The target is a KTSC domain-containing protein from a Verrucomicrobiota bacterium.

Target sequence (residues cited without a prefix): MPRQKVTSSDIASIGYDEASGTLEIEFHATGLYRYFSVPRTVYDDLLATPSPGKFFRQNIKGKFAWEKVSSP

Starting antibody Fv (heavy chain H: and light chain L:, each numbered sequentially): VH: QVQLQQSGPELVRPGASVKISCKASGYTFTSYAMNWVKQRPGQGLEWIGWIAPYDGYTKYNEKFKGKATLTVDKSSSTAFMQLSSLTSEDSAVYFCATSDTHDLEYWGQGTTVTVSS VL: DIVMTQAAFSNPVTLGTSASISCRSSKSVEDDFAINSVYWYLQRPGQSPQLLIYRASNRASGVPDRFSGSGSGTDFALRISRVEAEDVGVYYCGQYYEYPLTFGTGTKLELK

The two are predicted to dock like this:
């Protein structure tokens, strides 16, 4: 899935597949993760925020099923 | 308010299969995974797996692969778990639980499955 | 798999006094964001588990402030001030740091 690079100390890139509702987040430190059944609005808000790492901790972590895809 | 209503108790014979249901209301069913948890009498909690209702993607605890099959019906906001090749070790209370605002915050009332010869 | 270790019983407590329940994980459950993915549940007799504490120290909605969680890394505790009769049951800690998700075997809180 295509990912956009973002400016963040924690997050390198973010992608979303609307057909599956899958959010991909590449973290600088820990690698690539997938989050499942994520509303499009959550993805849009993650892209719009000035602090993607903070948004992730507050709105995504612990709320969606996840899978580690790869290490850095 | 979030509610998870599970199907009633099951009495089944060894070797059979059973399918239990979990009907969700009070939140957007497709936006959160549905988890299933096993509790044997006098024992702790075991995570079985989850299903993402949006596309039906599943993740299983390795211990339950081949035992449990998770499915959903989006039109009825209902999740299902089928247990196959039942043995006495499968006698337990089974819970569905969702991660709406916090990991596994809302739990169904449980479904008792009793496997007896 | 991450093993979550709890004692099977707490010391019996008198109504209105405090109790503390410990949970230890077999490896650190603290991520790079300093979030500890440890969760506490109360299961009262005949009921489903009720979430009390999420991410080690945050009370779930509607949970009285006499419940508090603490700890980091591998050592976690649930504290109950002014224990009430409705607090009787089994307390489980769980970790959501890595798959498979795992729970402790439960700690039964009993009144004197």

All structures and outcomes described here are a structural model's predictions, and none has been measured.

## Candidate 1

The first candidate combines H:T30W, H:W50F, L:Y97H and L:Y99F. In the starting design, which serves as the template, H:W50 packs against F36 and A65, and L:Y99 rests on W66 and hydrogen-bonds to its backbone. H:T30 only grazes S37, as L:Y97 does W66.

The combination is predicted to be strongly unfavorable for binding, and the template stays. No reliable pose emerges. A smaller ring at H:50 and a missing hydroxyl at L:99 could both cost contact, but the swaps cannot be judged separately.

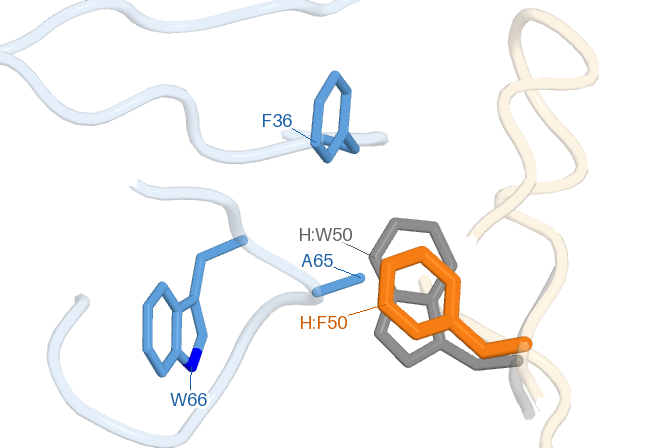
H:W50F beside F36, A65 and W66, with the old side chain gray, the new one orange and target residues blue. Only one of the repeated predictions is pictured each time, with dashes for its possible hydrogen bonds; the text counts only contacts that most of the models share.

## Candidate 2

Here the swaps are H:S31T, H:Y32F, L:I35L and L:R55S. H:S31 lies against P39, H:Y32 against K63 and F64, and L:I35 against R57 and K61. L:R55 hydrogen-bonds to the backbone of R57.

The predicted effect on the interaction with the target: unfavorable. The set is dropped, and its placement is uncertain. Most of the swaps are conservative, but serine is probably too short to replace the arginine's hydrogen bond.

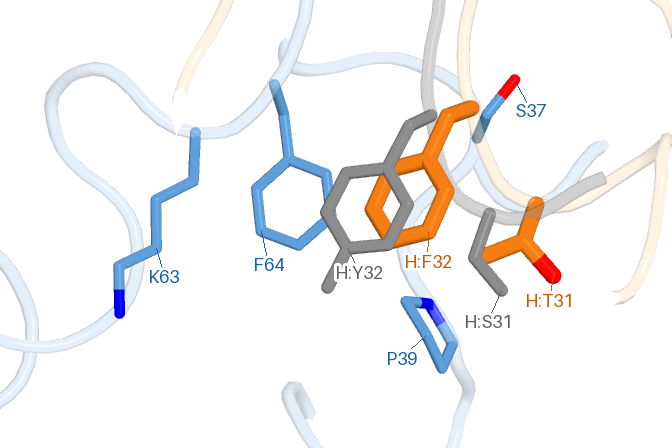
H:S31T and H:Y32F with S37, P39, K63 and F64.

## Candidate 3

L:S37Y and L:Y97K alter residues that lightly touch K61 and W66, respectively.

What the pair does, in the model, is sharply reduce binding, so neither swap is kept. With no dependable pose, the cause is conjecture: tyrosine may crowd K61, or lysine may bring a charge where it has no partner.

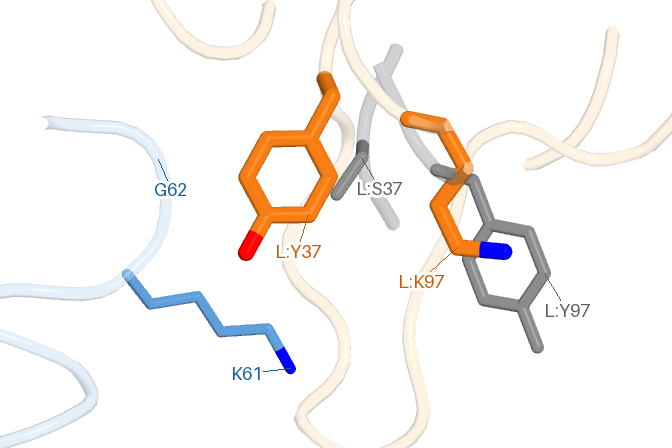
L:S37Y and L:Y97K with K61 and G62.

## Candidate 4

H:D100L replaces an aspartate that brushes K63, and L:L101F replaces a leucine with no steady target contact.

As a result of these swaps, predicted affinity increases, and this candidate becomes the template. H:L100 still only brushes K63, and L:F101 just reaches W66. Elsewhere, H:T30 and H:Y54 gain backbone hydrogen bonds to S37, and H:Y57 settles against E67. The new side chains touch too little to explain the gain directly, so they may help by adjusting how the loops sit.

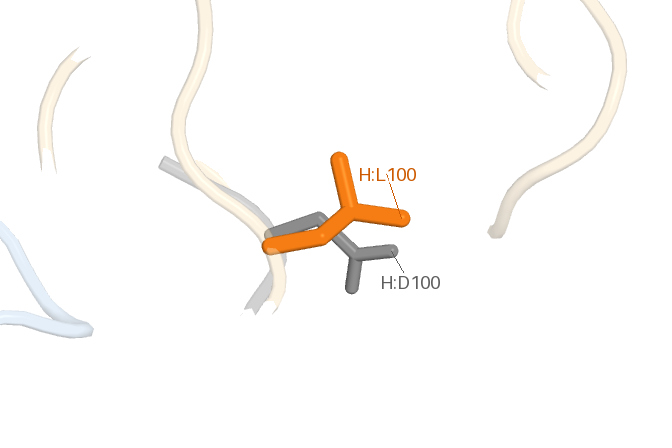
H:D100L, with no target residue close enough to be drawn.

## Candidate 5

L:I35V shortens the side chain lying against R57 and K61, while L:Y39R replaces a tyrosine in slight contact with G62.

When both are applied, contact with the target should weaken greatly, and the template is retained. The model cannot place this variant with confidence. An added positive charge may be unwelcome near R57, K61 and K63, and valine offers less packing surface.

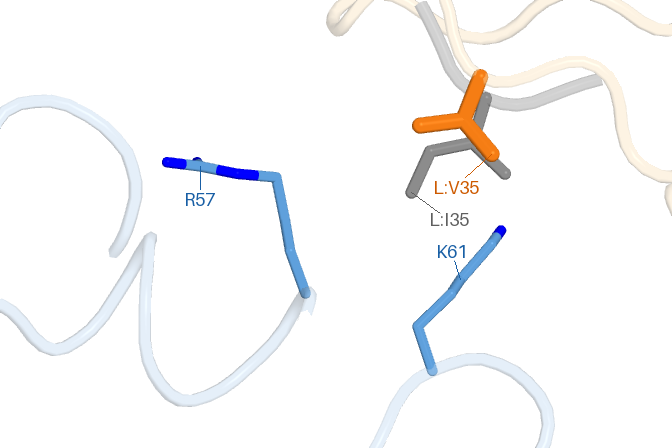
L:I35V with R57 and K61, the variant laid onto the template's pose.

## Candidate 6

H:T101Q is a lone swap in the third heavy-chain loop, where threonine makes only glancing contact with G62 and K63.

It is predicted to be favorable for binding and enters the template. H:Q101 forms a hydrogen bond to K63. Glutamine carries its polar group farther from the backbone, and that reach probably turns a near miss into a useful interaction.

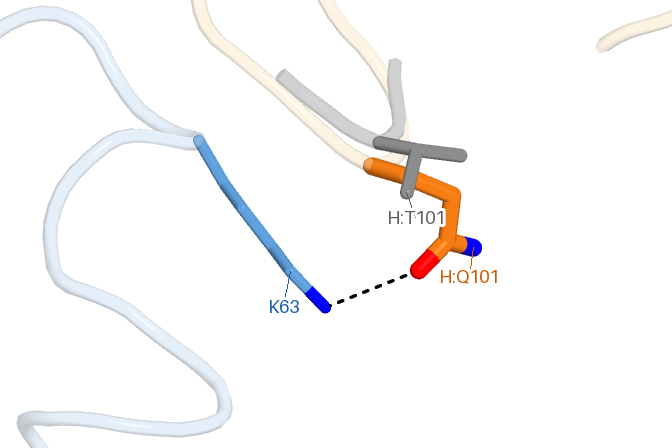
H:T101Q with K63.

## Candidate 7

H:A33T and H:S99K enlarge two small residues, which in the current template skim A65 and K63, respectively.

The computed effect on binding to the target: strongly unfavorable. Both swaps are discarded, and no trustworthy pose is found. Light contact need not mean spare room: either side chain may be too large, and lysine could also repel K63.

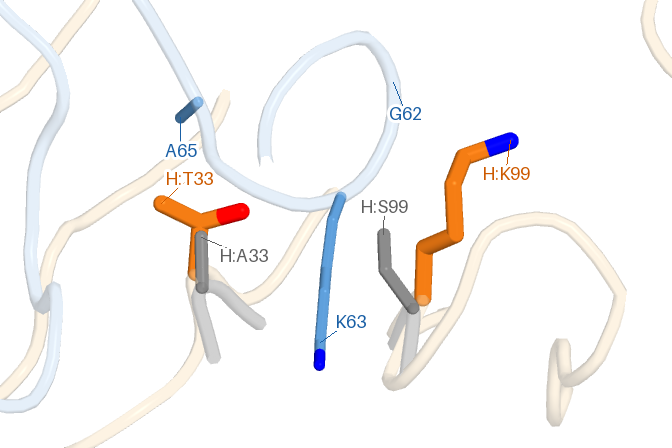
H:A33T and H:S99K with G62, K63 and A65.

## Candidate 8

H:Y54L and L:Y99R replace two tyrosines. H:Y54 covers A19, S20, G21 and S37, hydrogen-bonds to the backbone of E18, and bonds to S37 through its own backbone. L:Y99 packs against W66 and bonds to its backbone.

What these swaps are expected to do is cut binding severely, so the template stands. The pose is unresolved. Tyrosine supplies a flat packing face and a hydroxyl at a fixed distance, a combination that neither replacement is likely to reproduce.

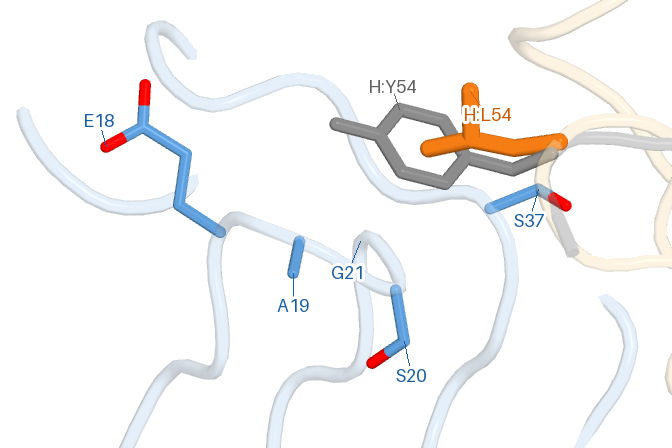
H:Y54L with E18, A19, S20, G21 and S37.

## Candidate 9

H:A52S changes an alanine at the edge of F36 and S37. L:S37M changes a serine that hardly reaches K61.

With this pair, modelled affinity increases, and both swaps pass into the template. H:S52 hydrogen-bonds to S37 and L:M37 packs against K61, although H:T30 and H:Y54 lose their backbone bonds to S37 and L:I35 loses its packing on K61. Flexible methionine may suit the lysine's hydrocarbon stem better than the rigid tyrosine of candidate 3, but neither was tried alone.

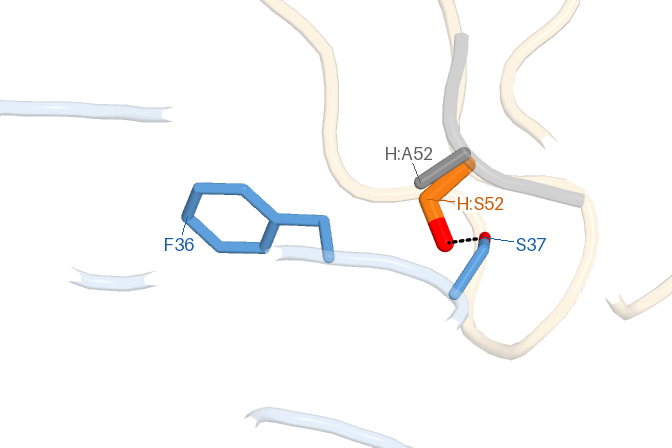
H:A52S with F36 and S37.

## Candidate 10

H:S52R replaces the serine now bonded to S37, and H:D55H replaces an aspartate resting on S20.

When these are applied, contact with the target should weaken markedly, and the template is unchanged. No convincing pose results. Position H:52 accommodates alanine and serine, so arginine may simply not fit, though the histidine could contribute.

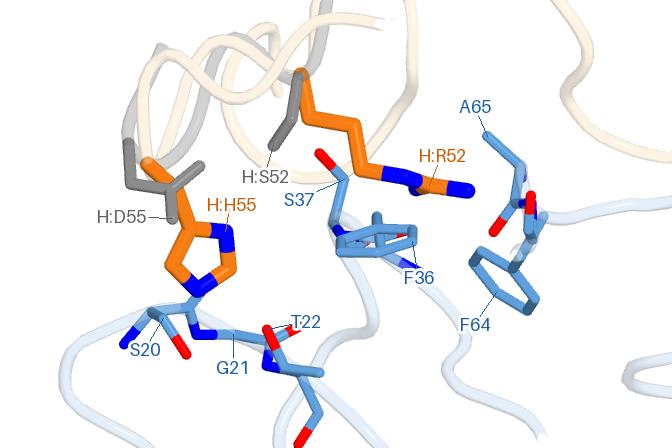
H:S52R and H:D55H near S20, F36 and S37, the variant laid onto the template's pose.

## Candidate 11

This candidate carries H:S52A, H:Y57H, H:D103Y and L:Y97H. H:S52 bonds to S37, while H:Y57 packs against F36 and E67 and bonds to the latter. H:D103 lies against G62, sharing a backbone-to-backbone hydrogen bond, and L:Y97 grazes W66.

The set is predicted to be favorable for binding and becomes the template. H:Y103 keeps the G62 contacts, extends across K63 and F64, and bonds to the F64 backbone. H:H57 preserves the F36 packing and E67 bond, and L:H97 remains peripheral. The restored H:A52 gives up the serine's bond, but H:Y54 regains its backbone bond to S37. L:R55 gains packing on K61, while H:Y32 loses it on F64.

The broader coverage by H:Y103 is a plausible, though not isolated, source of the gain. L:Y97H also appeared in candidate 1 and is evidently tolerable in this setting.

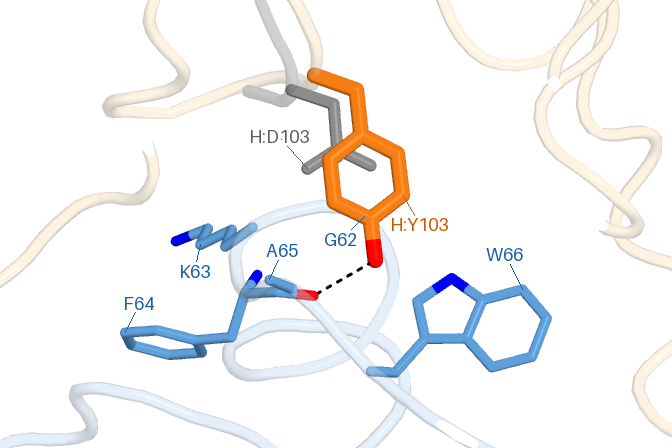
H:D103Y with G62, K63, F64, A65 and W66.

## Candidate 12

H:K59I replaces a lysine that began in a salt bridge with E67 but now only skims W66 and E67. H:Y103E replaces the tyrosine spanning G62 to F64.

The modelled effect on the interaction with the target: unfavorable, so the template is kept. H:I59 packs against W66 and E67, but H:E103 retains only packing on G62. H:W50 shifts from F36 toward F64, H:D55 leaves S20, and H:Q101 loses its K63 bond. Added packing by H:A33 and H:A52 apparently cannot compensate. Despite the nearby lysines, H:103 seems better served by a ring than by a negative charge.

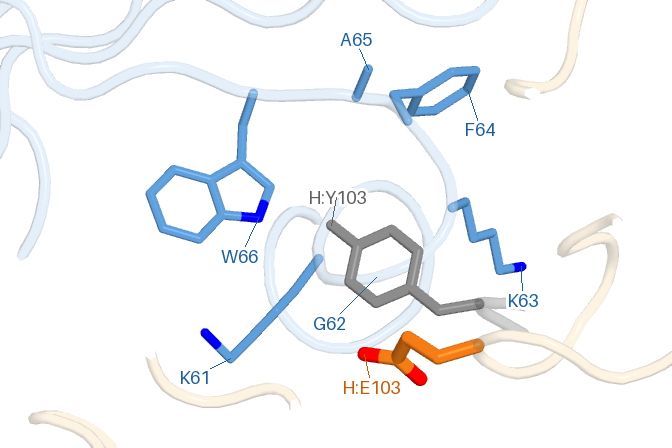
H:Y103E with the target stretch from K61 to W66.

## Candidate 13

H:W50I and H:Y103I exchange aromatic residues for isoleucine. The tryptophan packs against F36 and A65, and the tyrosine covers G62 to F64.

What the pair does, by prediction, is greatly reduce binding, and it is set aside. H:I50 touches A65 without F36, and H:I103 only packs against G62. H:Y54 loses its E18 bond, H:Q101 its K63 bond and H:D55 its S20 contact, despite new contacts from H:A52, H:L100 and L:F101. Hydrophobicity alone seems insufficient, probably because isoleucine lacks the reach and breadth of the rings.

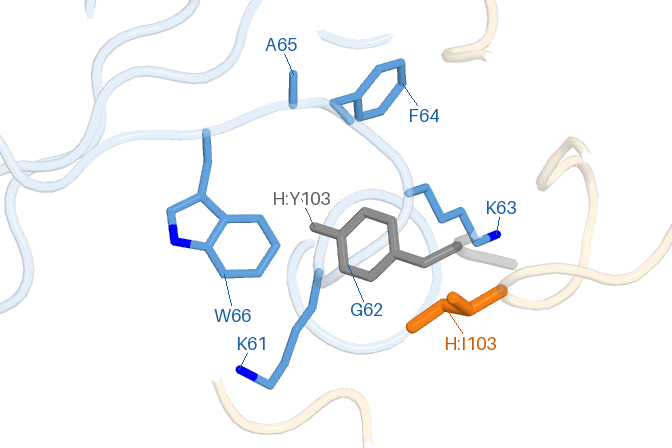
H:Y103I with the target stretch from K61 to W66.

## Candidate 14

H:S31N lengthens the small polar residue lying against P39.

After this swap, predicted affinity holds about level, and the template keeps its serine. Asparagine makes the same contact. A proline side chain offers no hydrogen-bonding partner, which may explain why the amide adds nothing.

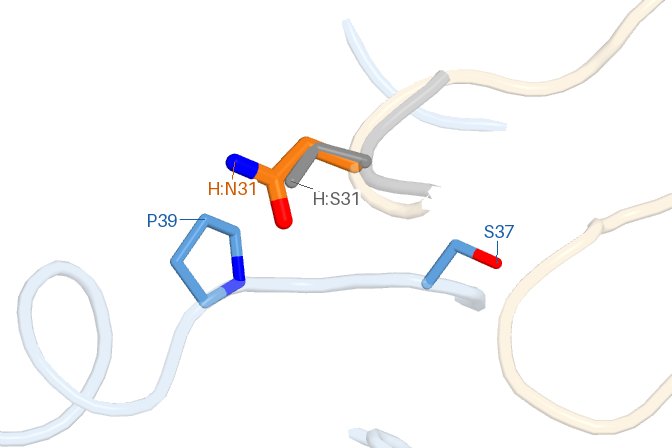
H:S31N with S37 and P39.

## Candidate 15

H:Y32R replaces a tyrosine that now only brushes S37 and K63, and H:P53T replaces a proline that just touches S37.

When both are applied, contact with the target should strengthen, and they join the template. H:R32 packs against F64 and H:T53 makes a backbone hydrogen bond to S37, while L:R55 loses its packing on K61. Arginine can lie along an aromatic ring, and replacing proline supplies a backbone NH and loosens the loop. Either change could account for the gain.

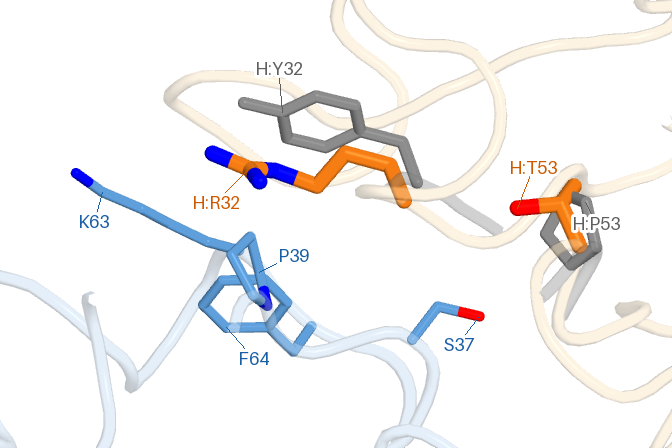
H:Y32R and H:P53T with S37, P39, K63 and F64.

## What the target asks of a binder

Candidate 15 is the best design overall, with a confidently modelled interface and far better predicted binding than the start. It carries H:Y32R, H:P53T, H:Y57H, H:D100L, H:T101Q, H:D103Y, L:S37M, L:Y97H and L:L101F.

Final sequence: VH: QVQLQQSGPELVRPGASVKISCKASGYTFTSRAMNWVKQRPGQGLEWIGWIATYDGHTKYNEKFKGKATLTVDKSSSTAFMQLSSLTSEDSAVYFCATSLQHYLEYWGQGTTVTVSS VL: DIVMTQAAFSNPVTLGTSASISCRSSKSVEDDFAINMVYWYLQRPGQSPQLLIYRASNRASGVPDRFSGSGSGTDFALRISRVEAEDVGVYYCGQYHEYPFTFGTGTKLELK

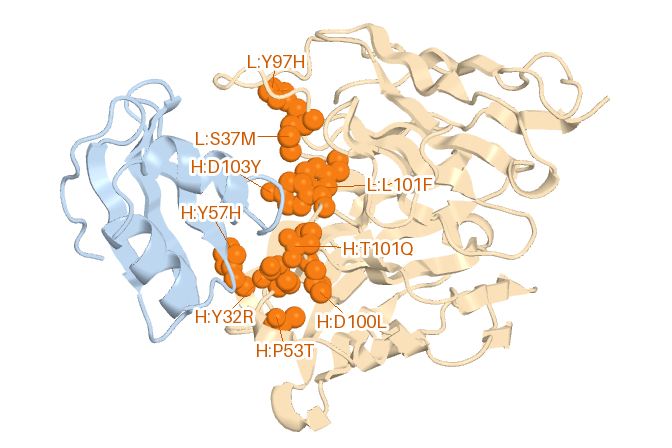
The whole final complex, with the target pale blue, the binder pale orange and side chains that differ from the start as orange spheres.

The predictions favor broad aromatic side chains, several of which also hydrogen-bond to the target's backbone: H:Y103 along G62 to F64, L:Y99 at W66, H:Y54 around E18 to G21, and H:W50 on F36 and A65. L:F33, never varied, covers D10, F27, F56 and R57.

Around these rings, the model favors polar groups that can reach a partner: H:Q101 for K63, H:H57 and H:K59 for E67, L:D31 for the charge of K61, and L:R55 for the backbone of R57 and K61. Nonpolar L:I35 and L:M37 pack against K61, H:R32 meets F64, and the backbones of H:T53 and H:Y54 engage S37.

The predictions argue against shrinking the main aromatic contacts, adding bulk at H:33, H:52 or H:99, and introducing positive charge at L:39, L:97 or H:99. These cautions come from combined swaps, so each is less certain than the benefit of H:T101Q, the only gain traced to a single change.